Antibody replacements against a Sphingobacterium head-tail connector protein

The target is the head-tail connector protein from Sphingobacterium: MVTLDQVKEALSIDYPDQDNYLDVLLKGSVSRAEKITGRNYTNPLADNYEAMPFDVQKAVVQLTATDYAVRDDIGAEGANSTADNAAIYTLRAHCKTPMF

The starting antibody Fv, numbered sequentially along each chain, is: VH: QVQLQESGPGLVKPSETLSLTCTVSGFSLTNILIHWVRQAPGKGLEWLGVISDKGNTVYNTPFTSRLTISVDTSKNQFSLKLSSVTAADTAVYYCARAADYYLDHWGQGTLVTVSS VL: EIVLTQSPDFQSVTPKEKVTITCRASQSVGKNLHWYQQKPDQSPKLLIKHASTLASGIPSRFSGSGSGTDFTLTINSLEAEDAATYYCQQEDYGVLTFGQGTKLEIK

Modelled complex:
């Protein structure tokens, strides 16, 4: 599972001032990863639980880092990066249902 | 002069969708979190979810199938929709701003009654 | 999931007395525990943040203590205006939970 420290390391943030904000962004990115893959990375008590693979973890970190870095006054869709596209591709490759 | 103001219809019929708006002023929306909390009459506070200025959401587990929270930063507005309501959803609904893990400013709340 | 249990649920109190309200977390929350005051027909108001730090404008008769799982809100000399319901709140990984509330009434 991705930790807040991994996100902060990726963003080169070493102060706690944005920890509450980043926690919400990270949890949102984990939820997005579950929705895209159709997998359960978060509830270990369910029968379909599986540990998050390292490449999925990296994708979640990248999505979170991009969400944090995007300025509200520029628009999120106009600020998408090659790294975000690679993160989404990685998640789609882990989808239980074949992608078309 | 931080202000949050909830608005919406006071009465919603069972099975329909409850829709509320939180209009905010007096602070920058950059890197902020807005929470929604409700309180049934005579009951305690129940957390519903949180949204960032960029639209990232976390929902309380019982509500994940029925709750949608959204933001329009150009209008300083945060919206809540709760589908398939029942009498159990009758409550005062609050929006509140997070500061460092606590809610430092709350709206005055709006009562929503679910009744035939 | 972290559960916060307050004690007591209700207390009838006399002005000028010391009042103590407790909040117990099912897991350690460190100092990430906060207190709110809600007077009848009003929104909750932040009272204490991070277990022991008074919010801006809160009278010094209020104090908080604790860390980990056991927390205490103290009103050192109760005033009539302190009749309210008090809630503790913790945050865990973006998720908030509230205690069930403690209602104080004046005798």
């Amino acid at each position: 599972m991705v930790t807040l420290d991994q996100v902060k390391e990726a963003l080169s943030i070493d102060y706690p001032d944005q920890d509450n904000y980043l926690d919400v962004l990270l949890k949102g990115s984990v939820s997005r990863a579950e929705k895209i893959t159709g997998r359960n990375y978060t509830n270990p008590l369910a029968d379909n639980y599986e540990a998050m693979p390292f490449d999925v973890q990296k994708a979640v970190v990248q999505l979170t880092a991009t969400d944090y870095a995007v300025r509200d006054d520029i628009g999120a869709e106009g600020a998408n990066s090659t790294a975000d596209n690679a993160a989404i591709y990685t998640l789609r490759a882990h989808c239980k249902t074949p992608m078309f | 002069q931080v202000q949050l103001q909830e608005s919406g219809p006071g009465l919603v019929k069972p099975s329909e969708t409850l829709s509320l708006t939180c209009t905010v002023s007096g602070f920058s929306l950059t890197n902020i979190l807005i929470h929604w909390v409700r309180q049934a009459p005579g009951k305690g506070l129940e957390w519903l979810g949180v949204i960032s200025d960029k639209g990232n959401t976390v929902y309380n587990t019982p509500f994940t199938s029925r709750l949608t929270i959204s933001v329009d930063t150009s209008k300083n507005q945060f919206s809540l929709k709760l589908s398939s309501v029942t009498a159990a959803d009758t409550a005062v609904y609050y929006c509140a701003r997070a500061a460092d893990y606590y809610l430092d400013h709350w709206g005055q709340g709006t009562l929503v009654t679910v009744s035939s | 999931e972290i559960v916060l249990t307050q004690s007591p649920d209700f207390q009838s109190v006399t002005p000028k007395e010391k009042v103590t309200i407790t909040c117990r977390a099912s897991q350690s929350v460190g100092k990430n525990l906060h207190w709110y005051q809600q007077k009848p027909d009003q929104s909750p108001k932040l009272l204490i943040k991070h277990a022991s730090t008074l919010a801006s404008g809160i009278p010094s008769r209020f104090s908080g203590s604790g860390s980990g799982t056991d927390f205490t809100l103290t009103i050192n000399s109760l005033e009539a205006e302190d009749a309210a319901t008090y809630y503790c709140q913790q945050e865990d990984y973006g998720v908030l939970t509230f205690g069930q509330g403690t209602k104080l009434e004046i005798k």

Every structure and every effect on binding described here is computed rather than measured.

1. Heavy-chain Ala98, in CDR-H3, only grazes the target's Asn20. Where does A98E stand in predicted binding relative to the running best, for now the starting design? Behind it, so alanine stays. The variant has no reliable modelled placement on the target, which leaves its contacts and the cause of the loss uncertain.

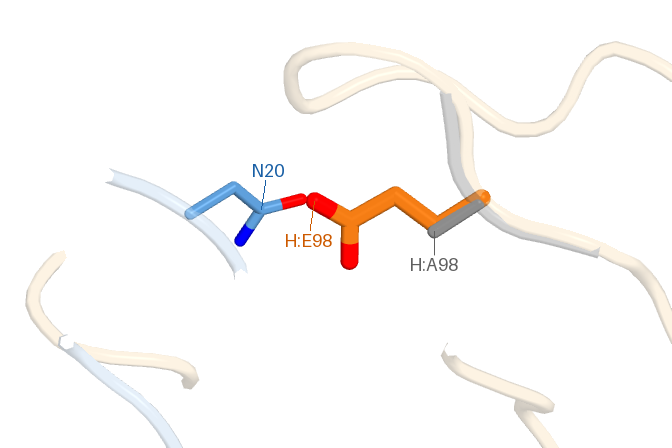
Heavy-chain A98E is overlaid on the earlier design's pose near target Asn20, with the old side chain gray, the new one orange and the target blue. The close-ups each come from a single predicted structure, whose polar contacts are dashed; a bond that most other predictions lack is treated as absent in the text.

2. Heavy-chain Val58, in CDR-H2, rests against the target's Lys27. Where does V58I land relative to the running best? Far below it, by prediction. Isoleucine adds just one carbon, so room may be limited here, but without a dependable model of the complex that is only a guess.

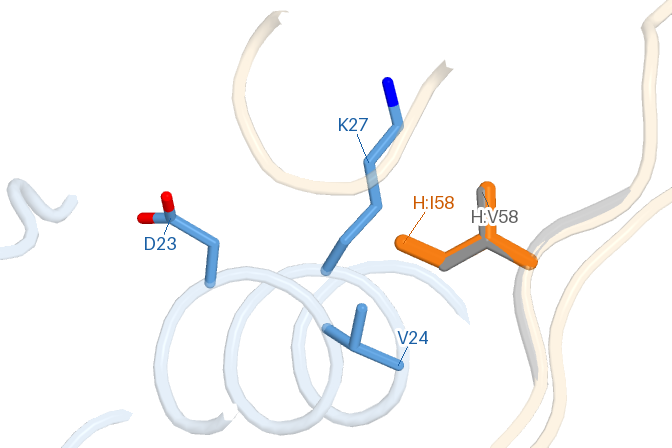
Heavy-chain V58I is overlaid on the earlier pose beside target Asp23, Val24 and Lys27.

3. Heavy-chain Lys54, in CDR-H2, hydrogen-bonds to the target's Tyr21 and lies against its Asp67 and Val70. If K54F were made, would binding suffer? Yes, predicted binding suffers badly. The new contacts cannot be assigned with confidence. Phenylalanine has neither a hydrogen-bonding tip nor a positive charge, and both may matter beside the acidic Asp67.

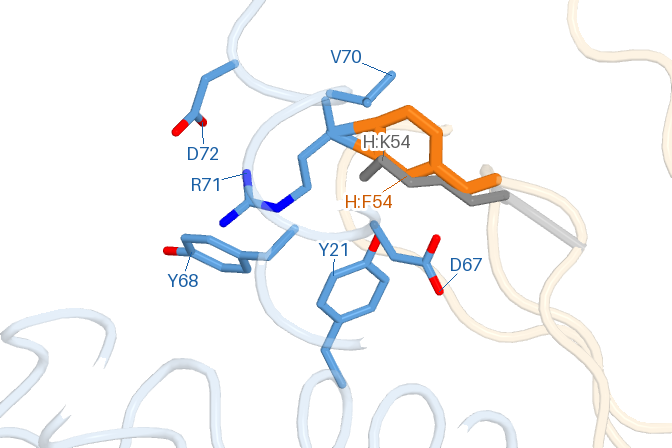
Heavy-chain K54F is shown with target Tyr21, Asp67, Tyr68, Val70, Arg71 and Asp72.

4. V58D puts an acid in place of heavy-chain Val58, which touches the target's Lys27. In which direction does it shift affinity? Neither; predicted affinity is about unchanged, and valine stays. Asp58 keeps the contact and forms a salt bridge with Lys27. The cost of drawing water away from both charges may cancel their attraction.

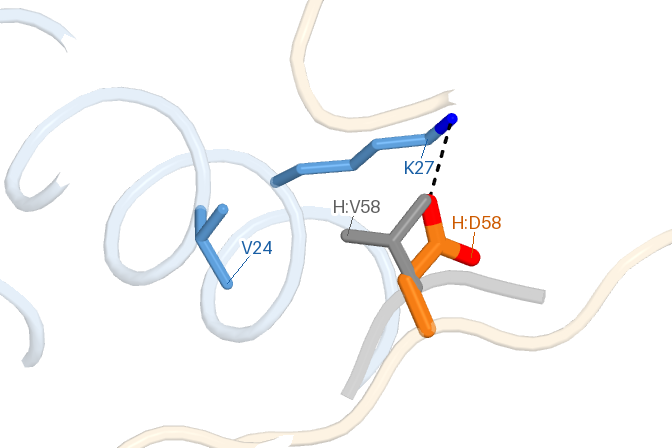
Heavy-chain V58D is shown with target Val24 and Lys27.

5. Heavy-chain Asn56, in CDR-H2, touches the target's Leu25 and hydrogen-bonds to its Asp67. Where does N56R stand against the running best? Behind it in predicted binding. Arginine could in principle pair with Asp67, but no trustworthy bound arrangement emerges. Its long, charged side chain may fit poorly beside Leu25.

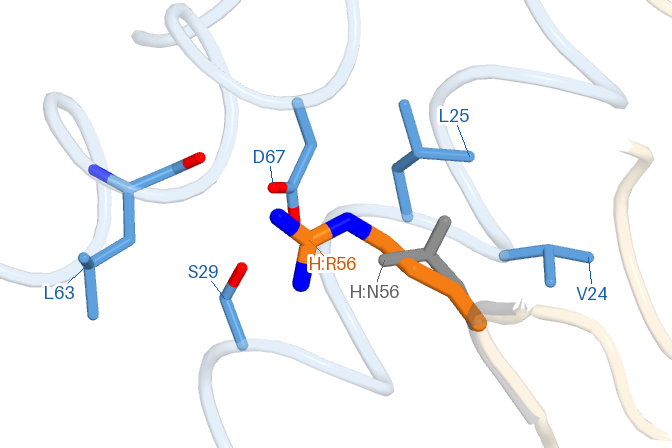
Heavy-chain N56R is overlaid on the earlier pose among target Val24, Leu25, Ser29, Leu63 and Asp67.

6. Heavy-chain Asp53, in CDR-H2, touches and hydrogen-bonds to the target's Tyr21, and also sits against the target's like-charged Asp72. Where does D53Q land relative to the running best? Far below it, as computed. The variant's placement is uncertain. Removing the charge should ease repulsion, so the loss suggests that the acid does something more valuable, perhaps accepting a strong hydrogen bond from Tyr21.

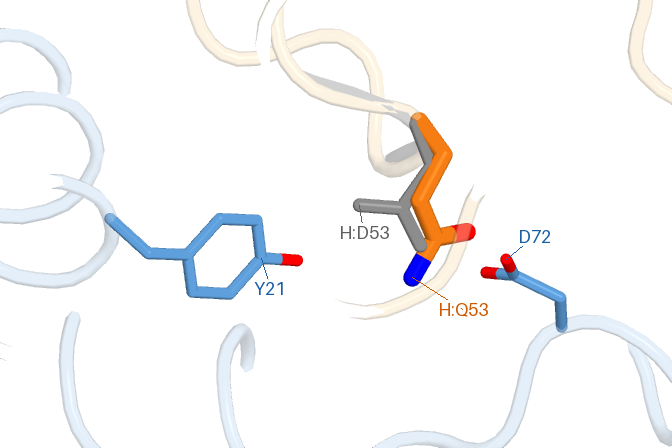
Heavy-chain D53Q is overlaid on the earlier pose near target Tyr21 and Asp72.

7. Heavy-chain Asn31, in CDR-H1, hydrogen-bonds to the target's Gln18 and Tyr21 and leans on the latter. If N31H were made, would binding suffer? No, predicted binding improves, and this variant becomes the running best. His31 lies against target Tyr21 and Tyr68 and hydrogen-bonds to the Tyr68 backbone. Heavy-chain Lys54 trades its bond to Tyr21 for one to the backbone of target Ala69, and heavy-chain Asp53 is no longer close to the charge of target Asp72. A polar ring probably suits the two tyrosines, though the neighboring shifts may also contribute.

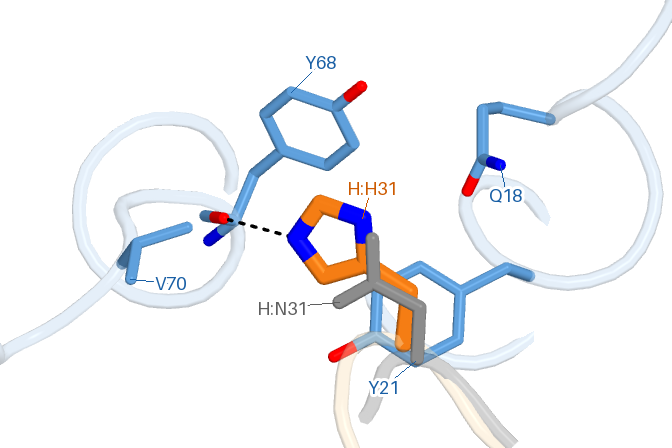
Heavy-chain N31H is shown with target Gln18, Tyr21, Tyr68 and Val70.

8. Heavy-chain Leu33, in CDR-H1, nestles against Asn20, Tyr21 and Val24 on a target helix. Which way does L33Q move affinity? Sharply downward, according to the prediction. No reliable picture of the new contacts is available, but a polar amide is plausibly a poor substitute for leucine against a valine and an aromatic ring.

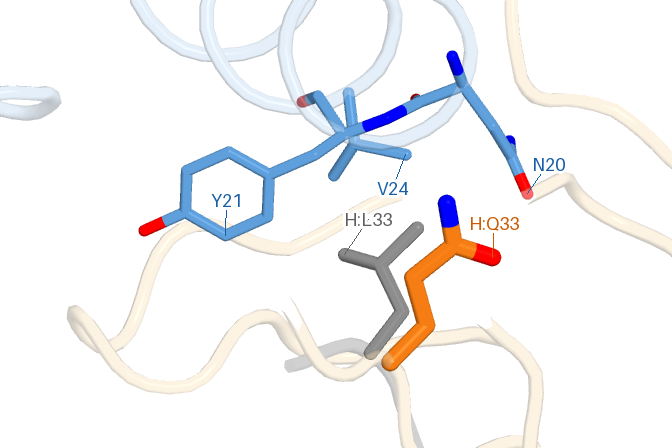
Heavy-chain L33Q is overlaid on the earlier pose beside target Asn20, Tyr21 and Val24.

9. Heavy-chain Ala98 still only brushes the target's Asn20. With N31H now in place, where does A98E stand against the running best? Level with it in predicted binding, so alanine stays. Glu98 touches and hydrogen-bonds to Asn20, while a backbone bond to that residue passes from heavy-chain Tyr101 to heavy-chain Ala99. Heavy-chain Lys54 also gains a bond to the backbone of target Tyr68. These bonds may merely repay the cost of partly burying a charge. The contrast with round 1 suggests that a replacement's effect depends on the surrounding design.

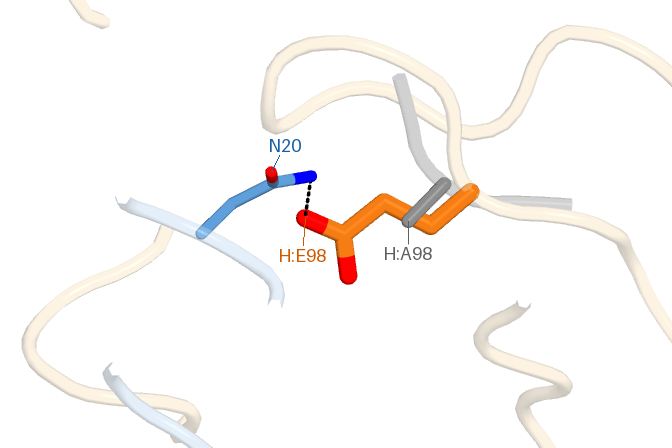
Heavy-chain A98E is shown with target Asn20.

10. N56V removes the amide of heavy-chain Asn56, a residue that touches the target's Leu25 and hydrogen-bonds to its Asp67. Where does this variant land relative to the running best? Far above it in predicted binding, and the replacement is carried forward with N31H. Val56 fits against both Leu25 and Asp67. Elsewhere, heavy-chain His31 gains contact with target Gln18, and heavy-chain Tyr101 bonds to the backbone of target Asp19 and rests on target Asp23. Light-chain Glu91 no longer crowds Asp23 with a like charge. A compact nonpolar group beside Leu25 seems to let the whole interface seat better.

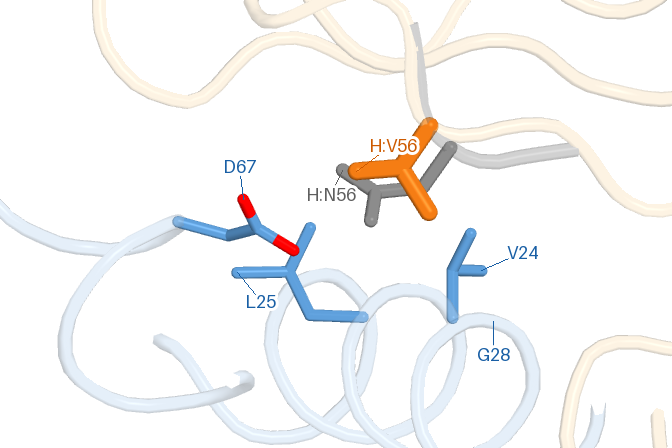
Heavy-chain N56V is shown with target Val24, Leu25, Gly28 and Asp67.

11. Heavy-chain Val58 still lies against the target's Lys27. Would binding suffer with V58Y? Yes, it is predicted to weaken. Tyr58 keeps that contact and also reaches target Ser31, so the contacts do not explain the loss. Both larger residues tried here fare poorly, although size alone cannot explain why isoleucine costs more.

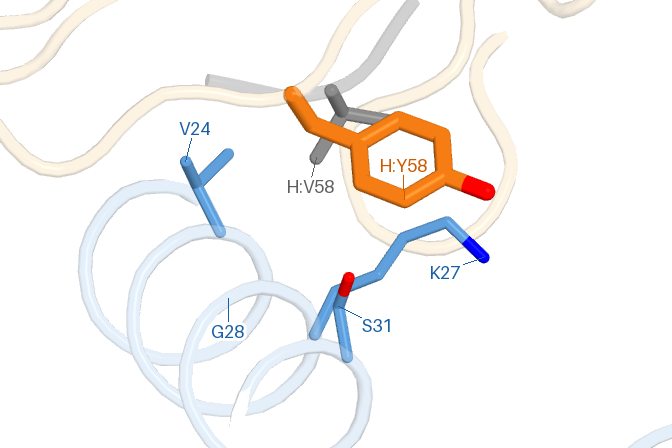
Heavy-chain V58Y is shown with target Val24, Lys27, Gly28 and Ser31.

12. Heavy-chain Tyr101, in CDR-H3, lies across the target's Asp19, Asn20 and Asp23. It hydrogen-bonds to Asp23 and to the backbone of the other two, and its own backbone bonds to Asn20. In which direction does Y101I shift affinity? Downward; predicted affinity drops steeply. Ile101 touches only Asn20. Heavy-chain Asp100 and light-chain Tyr93 pick up contacts, but heavy-chain His31 loses a bond to target Gln18 and light-chain Glu91 loses one to Asn20. Isoleucine probably lacks the reach and the hydroxyl that this polar patch favors.

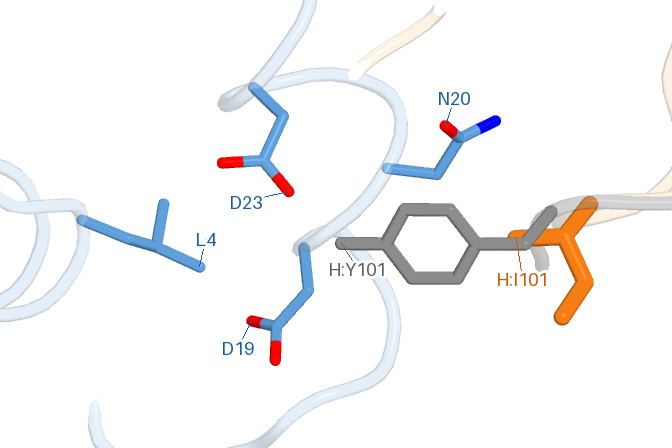
Heavy-chain Y101I is shown with target Leu4, Asp19, Asn20 and Asp23.

13. Heavy-chain Asp53 touches and hydrogen-bonds to the target's Tyr21. Where does D53E stand relative to the running best? Level with it, by prediction, and aspartate stays. Glu53 preserves both interactions, and light-chain Val95 gains contact with target Lys27. Taken with round 6, this suggests that the acidic group matters more than side-chain length.

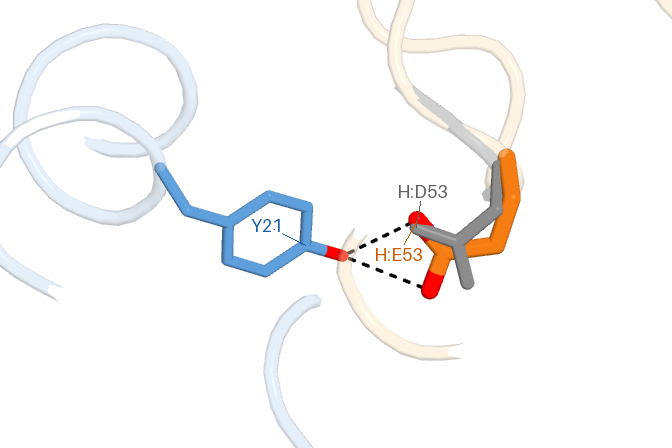
Heavy-chain D53E is shown with target Tyr21.

14. A98G removes the methyl group of heavy-chain Ala98, which scarcely reaches the target's Asn20. Where does the variant land against the running best? On par in computed binding, so it is not kept. Gly98 makes no consistent target contact, and heavy-chain His31 loses its bond to target Gln18. Neither the methyl nor that bond appears essential.

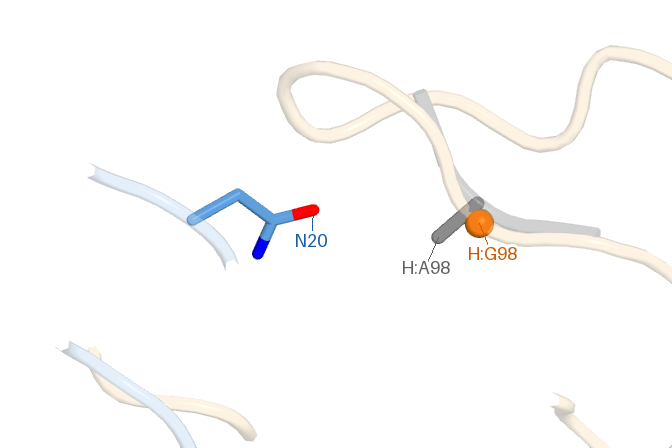
Heavy-chain A98G is shown with target Asn20.

15. Heavy-chain Ile32, in CDR-H1, makes only glancing contact with the target's Tyr21. If I32V were made, would binding suffer? No, it is expected to hold steady, and isoleucine stays. Val32 touches Tyr21 just as lightly, so the missing carbon probably contributes little to the interface.

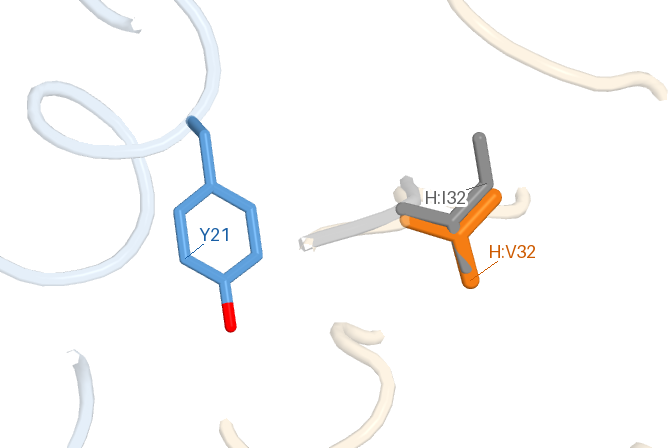
Heavy-chain I32V is shown with target Tyr21.

16. Heavy-chain Ser52, in CDR-H2, sits against the target's Tyr21. Which way does S52T move affinity? Neither way; modelled affinity is much the same, and serine stays. Thr52 touches target Val24 and Leu25 as well as Tyr21, while heavy-chain His31 loses its bond to target Gln18. There seems to be room for a methyl group but no net reward for adding one.

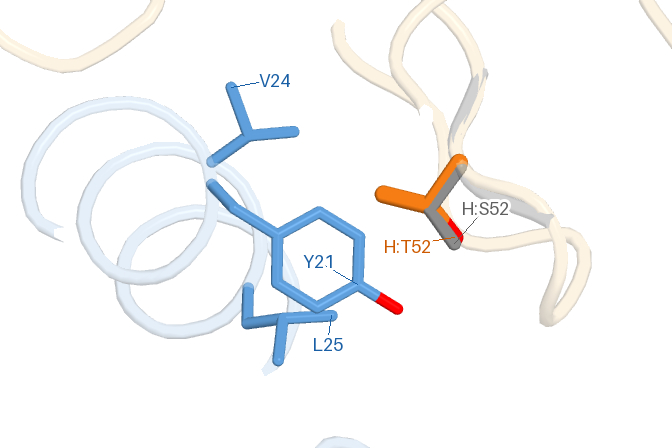
Heavy-chain S52T is shown with target Tyr21, Val24 and Leu25.

17. Y101H puts a smaller ring in place of heavy-chain Tyr101, which touches and hydrogen-bonds to the target's Asp19, Asn20 and Asp23. Where does the variant stand against the running best? Far behind it in predicted binding. His101 retains only contact with Asn20 and its own backbone bond to that residue. Light-chain Tyr93 now touches Asp23, but light-chain Glu91 brings a like charge close to it. As in round 12, the likely problem is a side chain too short to span the patch.

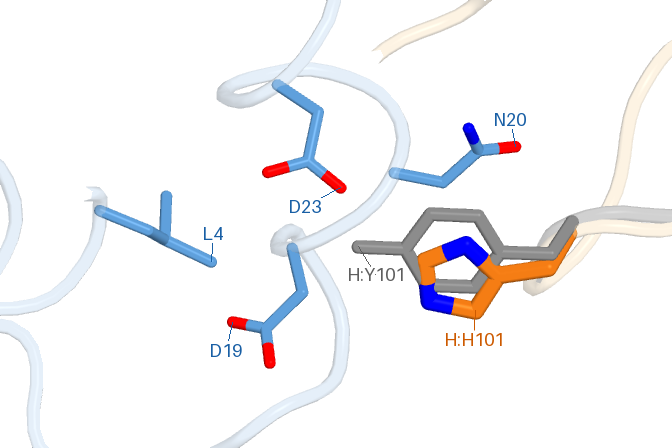
Heavy-chain Y101H is shown with target Leu4, Asp19, Asn20 and Asp23.

18. Heavy-chain Val56 rests against the target's Leu25 and Asp67. Where does V56Y land relative to the running best? Far below it, as predicted. Tyr56 keeps both contacts and adds a hydrogen bond to Asp67, but its surroundings change. Heavy-chain Lys54 switches its bond from the backbone of target Ala69 to that of Val70, and heavy-chain Tyr101 no longer rests on target Asp23. Like charges meet again, heavy-chain Asp53 with target Asp72 and light-chain Glu91 with Asp23. The bulky ring probably unsettles the fit that valine allows.

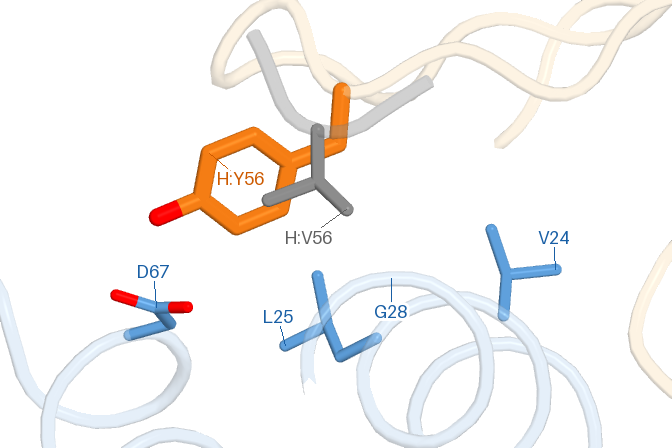
Heavy-chain V56Y is shown with target Val24, Leu25, Gly28 and Asp67.

The best design overall carries heavy-chain N31H/N56V. It ranks far above the starting design in predicted binding, and its interface is modelled with confidence. Its sequence is: VH: QVQLQESGPGLVKPSETLSLTCTVSGFSLTHILIHWVRQAPGKGLEWLGVISDKGVTVYNTPFTSRLTISVDTSKNQFSLKLSSVTAADTAVYYCARAADYYLDHWGQGTLVTVSS VL: EIVLTQSPDFQSVTPKEKVTITCRASQSVGKNLHWYQQKPDQSPKLLIKHASTLASGIPSRFSGSGSGTDFTLTINSLEAEDAATYYCQQEDYGVLTFGQGTKLEIK

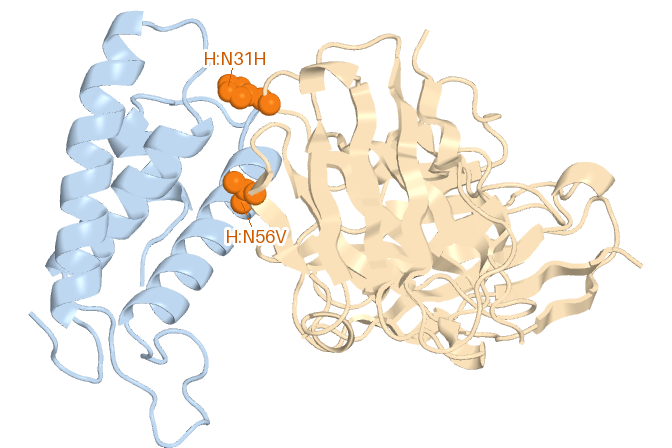
The whole final complex is shown with the target pale blue, the antibody pale orange and the side chains of heavy-chain N31H/N56V as orange spheres.

The predictions favor a binder that covers the target's helical face from Asp19 to Lys27 and also reaches Asp67 to Ala69. The heavy chain carries most of this interface, supported by light-chain Glu91 at target Asn20 and light-chain Tyr93 at target Leu26 and Lys27.

Around target Tyr21, the favored heavy-chain residues are a polar histidine ring at 31, a nonpolar leucine at 33 and an acid of either length at 53. Heavy-chain position 54 does best with lysine, which hydrogen-bonds to the target backbone, and position 56 with a compact valine against target Leu25. Heavy-chain position 101 calls for the length and hydroxyl of tyrosine across target Asp19, Asn20 and Asp23. Other heavy-chain positions allow some choice: isoleucine or valine at 32, serine or threonine at 52, valine or aspartate at 58, and alanine or glycine at 98.

On the heavy chain, the predictions disfavor glutamine at 33 or 53, phenylalanine at 54, long or bulky residues at 56, isoleucine or tyrosine at 58, and shorter residues at 101. Glutamate at 98 is neutral at best. An extra hydrogen bond or salt bridge is not enough to raise predicted affinity here, so the side chains to prefer are those that fit their own site while letting their neighbors sit well.